Engineer: The target is an ASCH domain-containing protein from Pseudomonadota, and the site is awkward: mostly helical, with greasy leucine and isoleucine side chains set among lysines, arginines and a few acids. A binder has to cope with oily patches and dense charge together. What do we start from?

Target sequence: MMGSIDDFWLRCRARLAPDDPGDRYRVRRIGNAQKLSESLLGLIISGEKTGLFSNPDEILPRPTAAEYFVFTDFGGRPRCAVRLLEARLIRFADVGPGETACESPAARDVTAWREIHGGYWRRMREAEGGSFSEDMLLLFQRFEVIYAEPPPAG

Starting antibody, heavy and light variable domains: VH: EVQLVESGGGLVQPGGSLRLSCAASGFKVELRILHWVRQAPGKGLEWVASIWRAYRITSYADSVKGRFTISADTSKNTAYLQMNSLRAEDTAVYYCARVKEVWWGGDQVLAYWGQGTLVTVSS VL: DIQMTQSPSSLSASVGDRVTITCRASQSIGDNLAWYQQKPGKAPKLLIYSATTLQSGVPSRFSGSRSGTDFTLTISSLQPEDFATYYCQQSDNGDFEVTFGQGTKVEIK

Analyst: Number each chain sequentially from its first residue. The structures are models, and whether an edit helps or hurts binding is likewise a computed judgment, not a measurement.

Engineer: Start with heavy Trp103, in CDR-H3. Does heavy Trp103Ser give this binder better affinity for the target than the starting design has?

Analyst: No, about equal predicted affinity, so the starting design remains the current lead. Trp103 packs on the target's Tyr120 and Arg123; Ser103 only grazes Arg123. Two light-chain hydrogen bonds also vanish, Ser50 to the target's Arg123 and the Gly94 backbone to the Lys35 backbone. The contacts don't explain why so much loss costs so little.

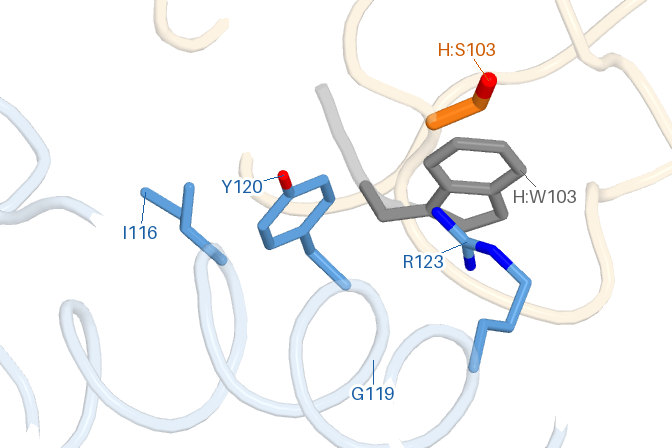
Heavy Trp103Ser, old side chain gray and new one orange, with target residues Ile116, Gly119, Tyr120 and Arg123 in blue. Dashes in these pictures mark polar contacts in a single prediction; the text follows the consensus of the predictions, so the two can differ.

Engineer: Next, a double mutant: heavy Ser59Lys in CDR-H2 with light Tyr49Arg in the framework. Can you tell me whether it improves or worsens binding?

Analyst: It worsens it, by a large predicted margin, and the lead stays. In the lead, heavy Ser59 hydrogen-bonds to the target's Lys35, while light Tyr49 just brushes Arg123. The mutant's modelled placement is too uncertain to read contacts from. Both edits add positive charge near a positive target residue, so repulsion is a plausible reason, but the pair can't be separated.

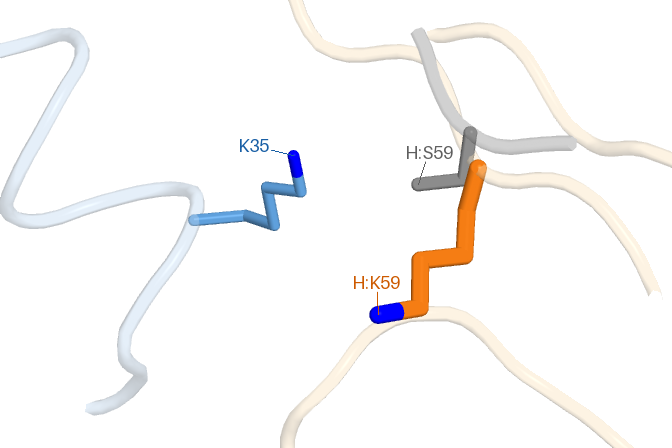
Heavy Ser59Lys, with the target's Lys35.

Engineer: Rate heavy Ile57Arg, also in CDR-H2, as a modification to binding.

Analyst: Harmful, most likely, and severely so; the lead is unchanged. Ile57 packs on the target's Lys35, Leu36 and Ser39. With Arg57 the model no longer settles on a reliable pose. The likely reason is that a long, charged side chain replaces a compact, nonpolar one beside Leu36 and the positive Lys35.

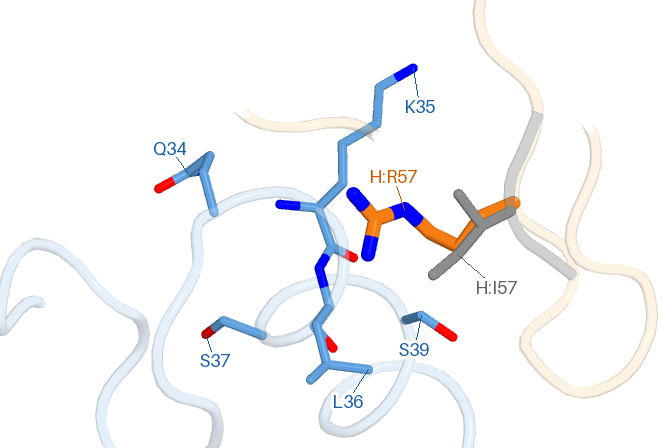
Heavy Ile57Arg, laid onto the earlier design's pose, with target residues Gln34, Lys35, Leu36, Ser37 and Ser39.

Engineer: What's the binding verdict on heavy Ala54Ile, in the same loop?

Analyst: Indifferent: no real change predicted, so it isn't carried forward. Ala54 makes only slight contact with the target's Ala106. Ile54 packs on Ala106, Ala107 and Ile116, but light Phe96 loses its packing on Leu36. Perhaps the new greasy contact and the lost one offset each other.

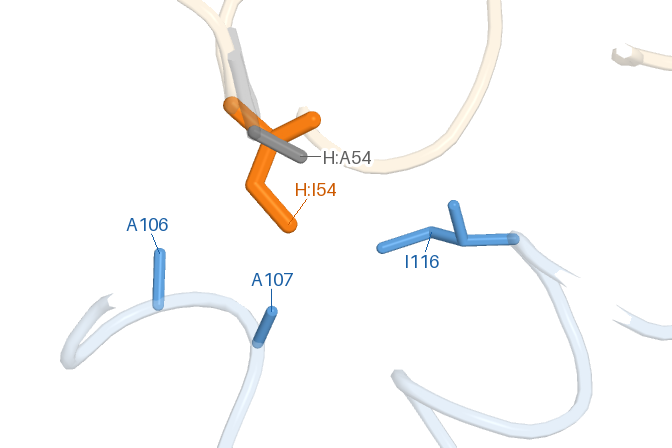
Heavy Ala54Ile, with target residues Ala106, Ala107 and Ile116.

Engineer: Now heavy Lys28Arg in CDR-H1 together with light Gly94Glu in CDR-L3. Does this pair give better affinity than the current lead?

Analyst: Yes, better predicted affinity; this mutant becomes the current lead. Lys28 has no steady target contact, whereas Arg28 forms a salt bridge with the target's Asp109. Light Glu94 touches nothing steadily, and Gly94's backbone hydrogen bond to Lys35 is gone. Elsewhere, heavy Glu101 gains a salt bridge with Arg122 and the heavy Gly105 backbone a hydrogen bond to Asn32, while heavy Arg56 loses its bridge to Glu48. The added charge pairing may help, but neither edit can claim the gain alone.

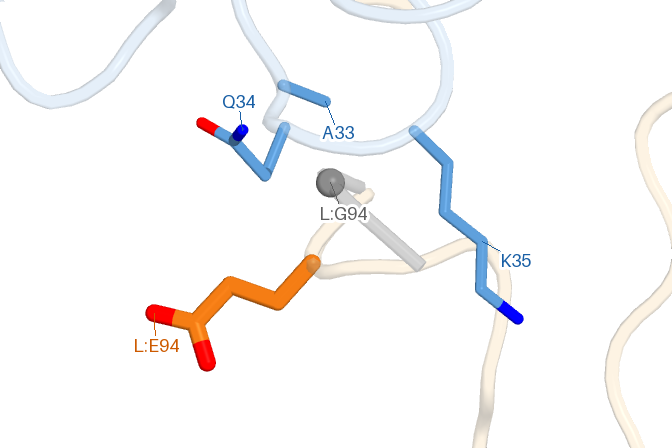
Light Gly94Glu, with target residues Ala33, Gln34 and Lys35.

Engineer: Back to heavy position 57. Can you tell me whether Ile57Tyr improves or worsens binding?

Analyst: It worsens it, with a large predicted drop, and the lead stands. Ile57 packs on the target's Lys35 and Leu36; with Tyr57 no trustworthy pose emerges. Tyr is uncharged, so charge can't be the whole story here. Its bulk is the likelier problem.

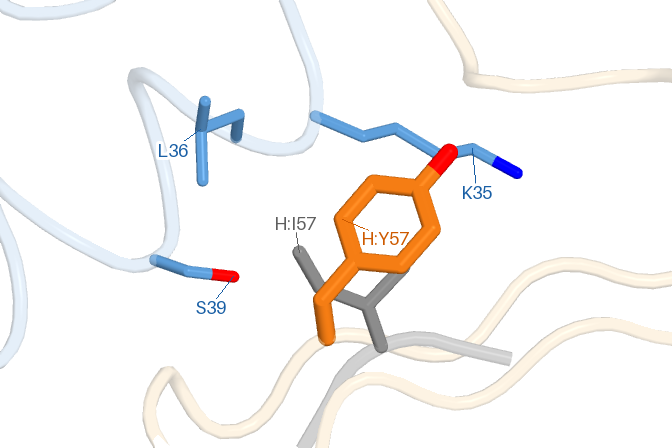
Heavy Ile57Tyr, with target residues Lys35, Leu36 and Ser39.

Engineer: Rate the CDR-H2 double mutant heavy Tyr55Glu plus heavy Ser59Gly.

Analyst: Harmful, most likely, and by a wide margin; neither edit is kept. Tyr55 packs on the target's Leu36, Leu40 and Ile116, and its backbone hydrogen-bonds to Ser39. Ser59 hydrogen-bonds to Lys35, which a glycine has no side chain to do. The mutant's pose is unreliable. Putting a charged Glu where an aromatic ring meets greasy residues probably hurts, though the edits' shares are unknown.

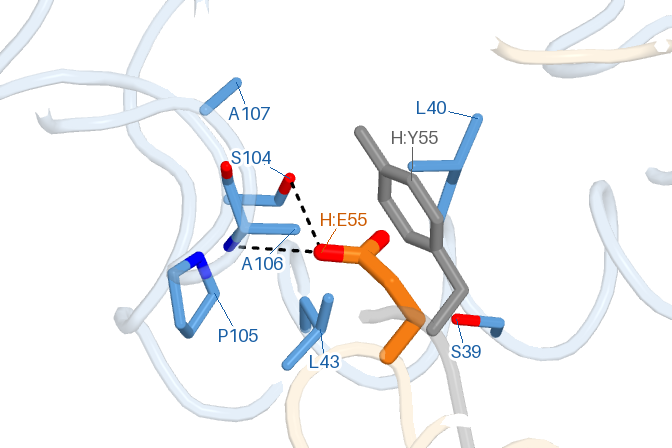
Heavy Tyr55Glu, with target residues Ser39, Leu40, Leu43, Ser104, Pro105, Ala106 and Ala107.

Engineer: What's the binding verdict on heavy Ile57Thr, a smaller side chain at that position?

Analyst: Unfavorable: much weaker predicted binding, so Ile57 stays. Thr57 still packs on the target's Lys35 but no longer on Leu36, and light Phe96 loses its packing on Lys35. Thr is smaller and more polar, so it likely fills this greasy spot poorly.

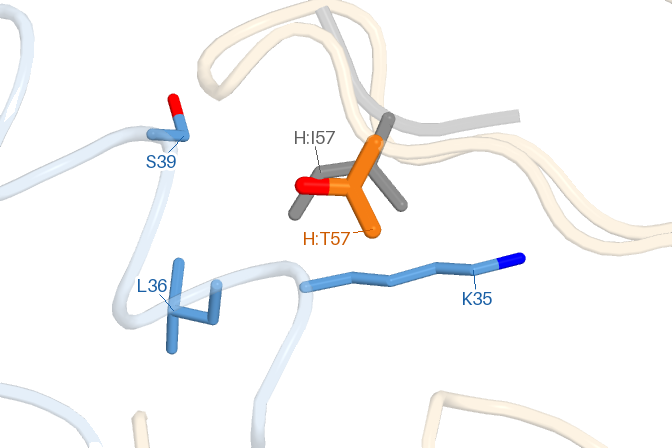
Heavy Ile57Thr, with target residues Lys35, Leu36 and Ser39.

Engineer: Does heavy Glu101His, in CDR-H3, give better affinity than the current lead?

Analyst: No, poorer predicted affinity, and the lead keeps Glu101. That Glu forms a salt bridge with the target's Arg122; His101 makes no steady contact. The Gly105 backbone hydrogen bond to Asn32 also goes, and heavy Leu31 trades packing on Glu115 and Ile116 for Ala106. Arg56 regains its bridge to Glu48, but that doesn't rescue the mutant. Losing a negative partner for Arg122 is the likely cost.

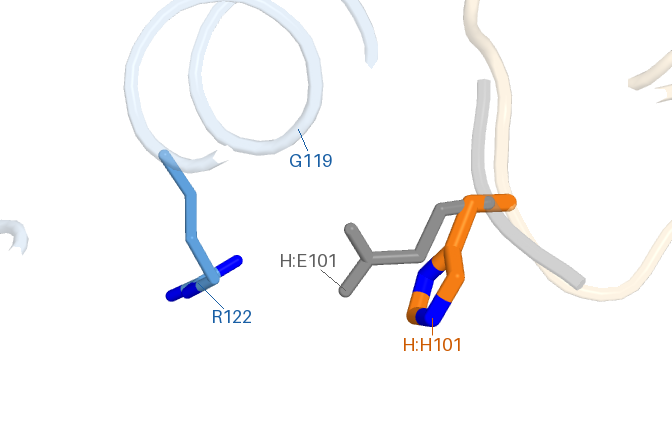
Heavy Glu101His, with target residues Gly119 and Arg122.

Engineer: Can you tell me whether heavy Tyr55Arg in CDR-H2 with heavy Gly105Tyr in CDR-H3 improves or worsens binding?

Analyst: It worsens it, again by a large predicted margin; the lead is unchanged. Tyr55 has the greasy packing and backbone bond already described, and Gly105's backbone hydrogen-bonds to the target's Asn32. The mutant yields no dependable pose. A charged side chain at 55 again seems unsuited to Leu36, Leu40 and Ile116, but Gly105Tyr may share the blame.

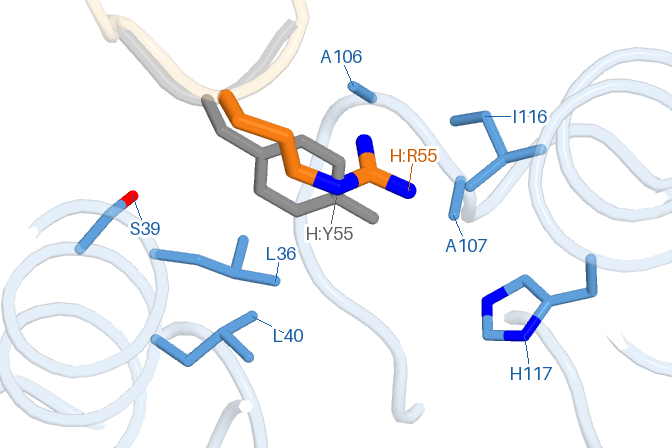
Heavy Tyr55Arg, laid onto the earlier design's pose, with target residues Leu36, Ser39, Leu40, Ala106, Ala107, Ile116 and His117.

Engineer: Rate heavy Ser59Arg in CDR-H2 combined with light Asn93Leu in CDR-L3.

Analyst: Harmful, most likely, so the lead holds. Arg59 packs on the target's Lys35 but sets positive charge against positive charge, replacing Ser59's hydrogen bond. Light Asn93 barely meets Ala33, and Leu93 has no steady contact. Backbone hydrogen bonds from heavy Thr58 to Lys35 and Gly105 to Asn32 disappear, as does light Ser50's bond to Arg123; the Arg56–Glu48 bridge returns. Repulsion at Lys35 is a reasonable suspect, not an isolated cause.

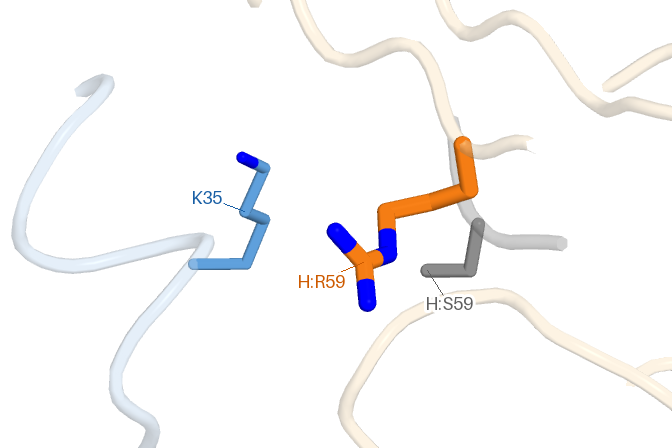
Heavy Ser59Arg, with the target's Lys35.

Engineer: What's the binding verdict on heavy Asp107Glu, in CDR-H3?

Analyst: Favorable: stronger predicted binding, and this becomes the current lead. Asp107 and Glu107 both form a salt bridge with the target's Arg123, so the charge match is preserved. Tyr55 adds packing on Leu43 and Glu101 on Gly119, while Arg28 loses its bridge to Asp109. Glu's extra length may suit the pairing better, but the contacts alone don't prove it.

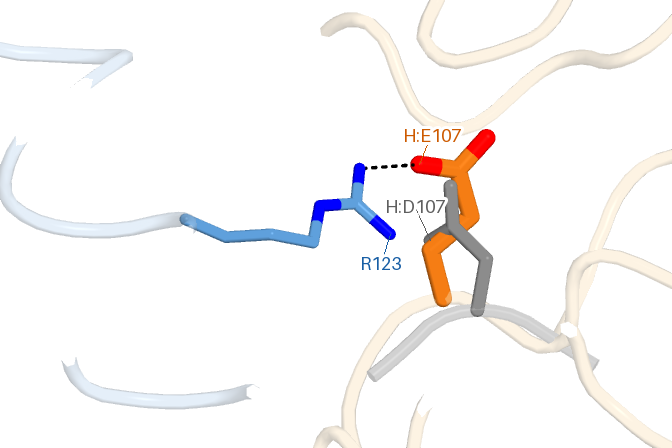
Heavy Asp107Glu, with the target's Arg123.

Engineer: Does heavy Gly105Leu in CDR-H3, paired with light Tyr49Arg in the framework, give better affinity than the current lead?

Analyst: No, poorer predicted affinity; neither edit is carried forward. Gly105's backbone bond to the target's Asn32 gives way to Leu105 packing on Arg123. Light Arg49 brings like charge close to Arg123, where Tyr49 had no steady contact. Packing is lost from heavy Tyr55 on Leu43, Trp103 on Arg123 and Trp104 on Leu36. Arg28 recovers its bridge to Asp109, evidently not enough to compensate. Charge repulsion may contribute, but the two edits remain entangled.

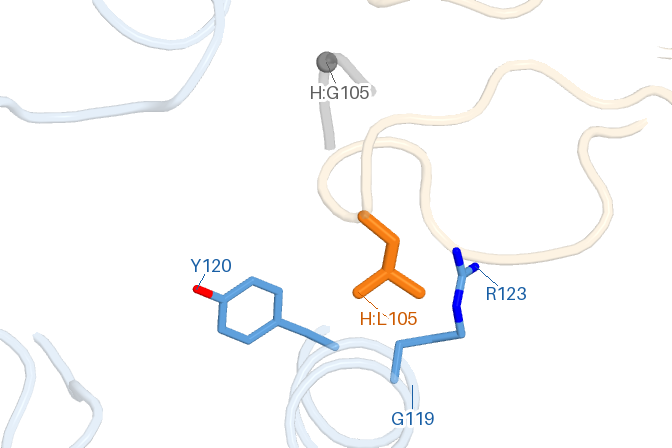
Heavy Gly105Leu, with the old binder laid onto the new pose and target residues Gly119, Tyr120 and Arg123.

Engineer: Can you tell me whether heavy Gly106Gln in CDR-H3 with light Asp95Trp in CDR-L3 improves or worsens binding?

Analyst: It worsens it, by prediction, and the lead stays. Position 106 barely meets the target's Asn32 before or after. Light Asp95 packs on Lys35; Trp95 covers Gln34 as well, but lacks the negative charge that suits a lysine. Heavy Glu101 loses its bridge to Arg122, and Tyr55 its packing on Leu43 and Ser104, while Arg28 regains Asp109. The lost charge pairing may matter, though neither edit is tested alone.

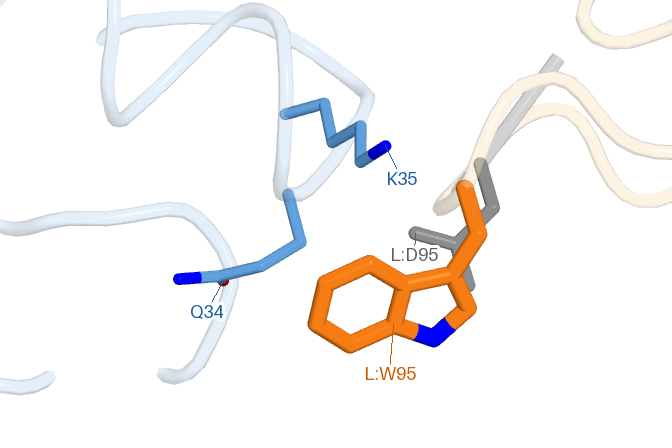
Light Asp95Trp, with target residues Gln34 and Lys35.

Engineer: Rate heavy Trp103Phe, returning to that CDR-H3 position.

Analyst: Beneficial, most likely, so it replaces the current lead. Trp103 packs on the target's Arg123 alone in this lead; Phe103 packs on Tyr120, Arg123 and Met124. Light Asp95 also gains a side-chain hydrogen bond to the Lys35 backbone. A smaller aromatic ring may fit better here, although the near-neutral Ser result, in an earlier background, warns against calling this position essential.

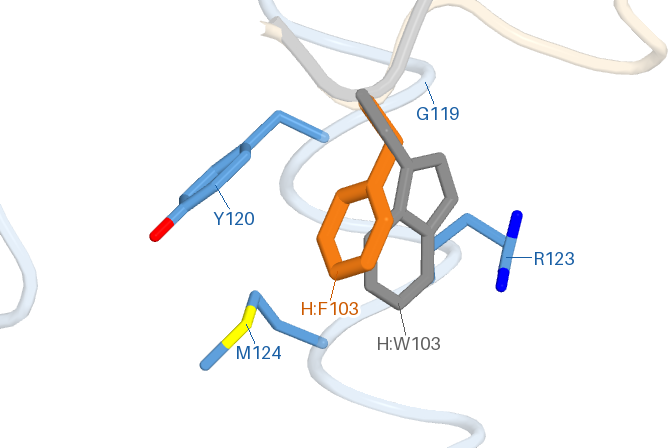
Heavy Trp103Phe, with target residues Gly119, Tyr120, Arg123 and Met124.

Engineer: Which design comes out on top overall?

Analyst: The Trp103Phe mutant, which also carries heavy Lys28Arg, heavy Asp107Glu and light Gly94Glu. Its predicted binding is far stronger than the starting design's, and its modelled interface is confident.

Final design, heavy and light variable domains: VH: EVQLVESGGGLVQPGGSLRLSCAASGFRVELRILHWVRQAPGKGLEWVASIWRAYRITSYADSVKGRFTISADTSKNTAYLQMNSLRAEDTAVYYCARVKEVFWGGEQVLAYWGQGTLVTVSS VL: DIQMTQSPSSLSASVGDRVTITCRASQSIGDNLAWYQQKPGKAPKLLIYSATTLQSGVPSRFSGSRSGTDFTLTISSLQPEDFATYYCQQSDNEDFEVTFGQGTKVEIK

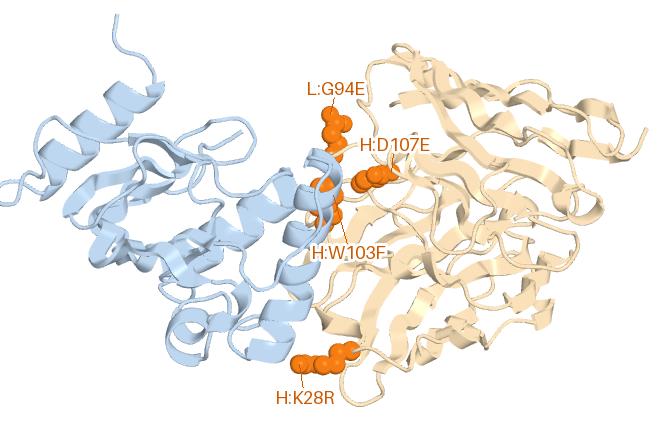
The whole final complex, target pale blue and binder pale orange, with the side chains that differ from the start as orange spheres.

Engineer: So what does this target want from a binder?

Analyst: The predictions favor a greasy, well-fitted center with negative charge around it. Heavy Ile57 is the clearest case: Arg, Tyr and Thr all fare far worse, so keep a compact, nonpolar side chain against the target's Lys35 and Leu36. Heavy Tyr55 should probably stay aromatic over Leu36, Leu40, Leu43 and Ile116; Glu and Arg both fail there, though always with a second edit.

Toward the target's arginines, keep acids: heavy Glu101 for Arg122 and Glu107 for Arg123. At heavy 103, Phe is favored, but Ser's neutral result shows some tolerance. Near Lys35, a small, polar Ser59 looks safer than Lys or Arg, and light Asp95 looks worth keeping, both with the doubt that paired edits leave. The same doubt applies to keeping Gly105 and to avoiding Arg at light 49, near Arg123.

Finally, don't judge a design by counting salt bridges. Arg28–Asp109 and Arg56–Glu48 each reappear in weaker mutants, so neither guarantees better predicted binding.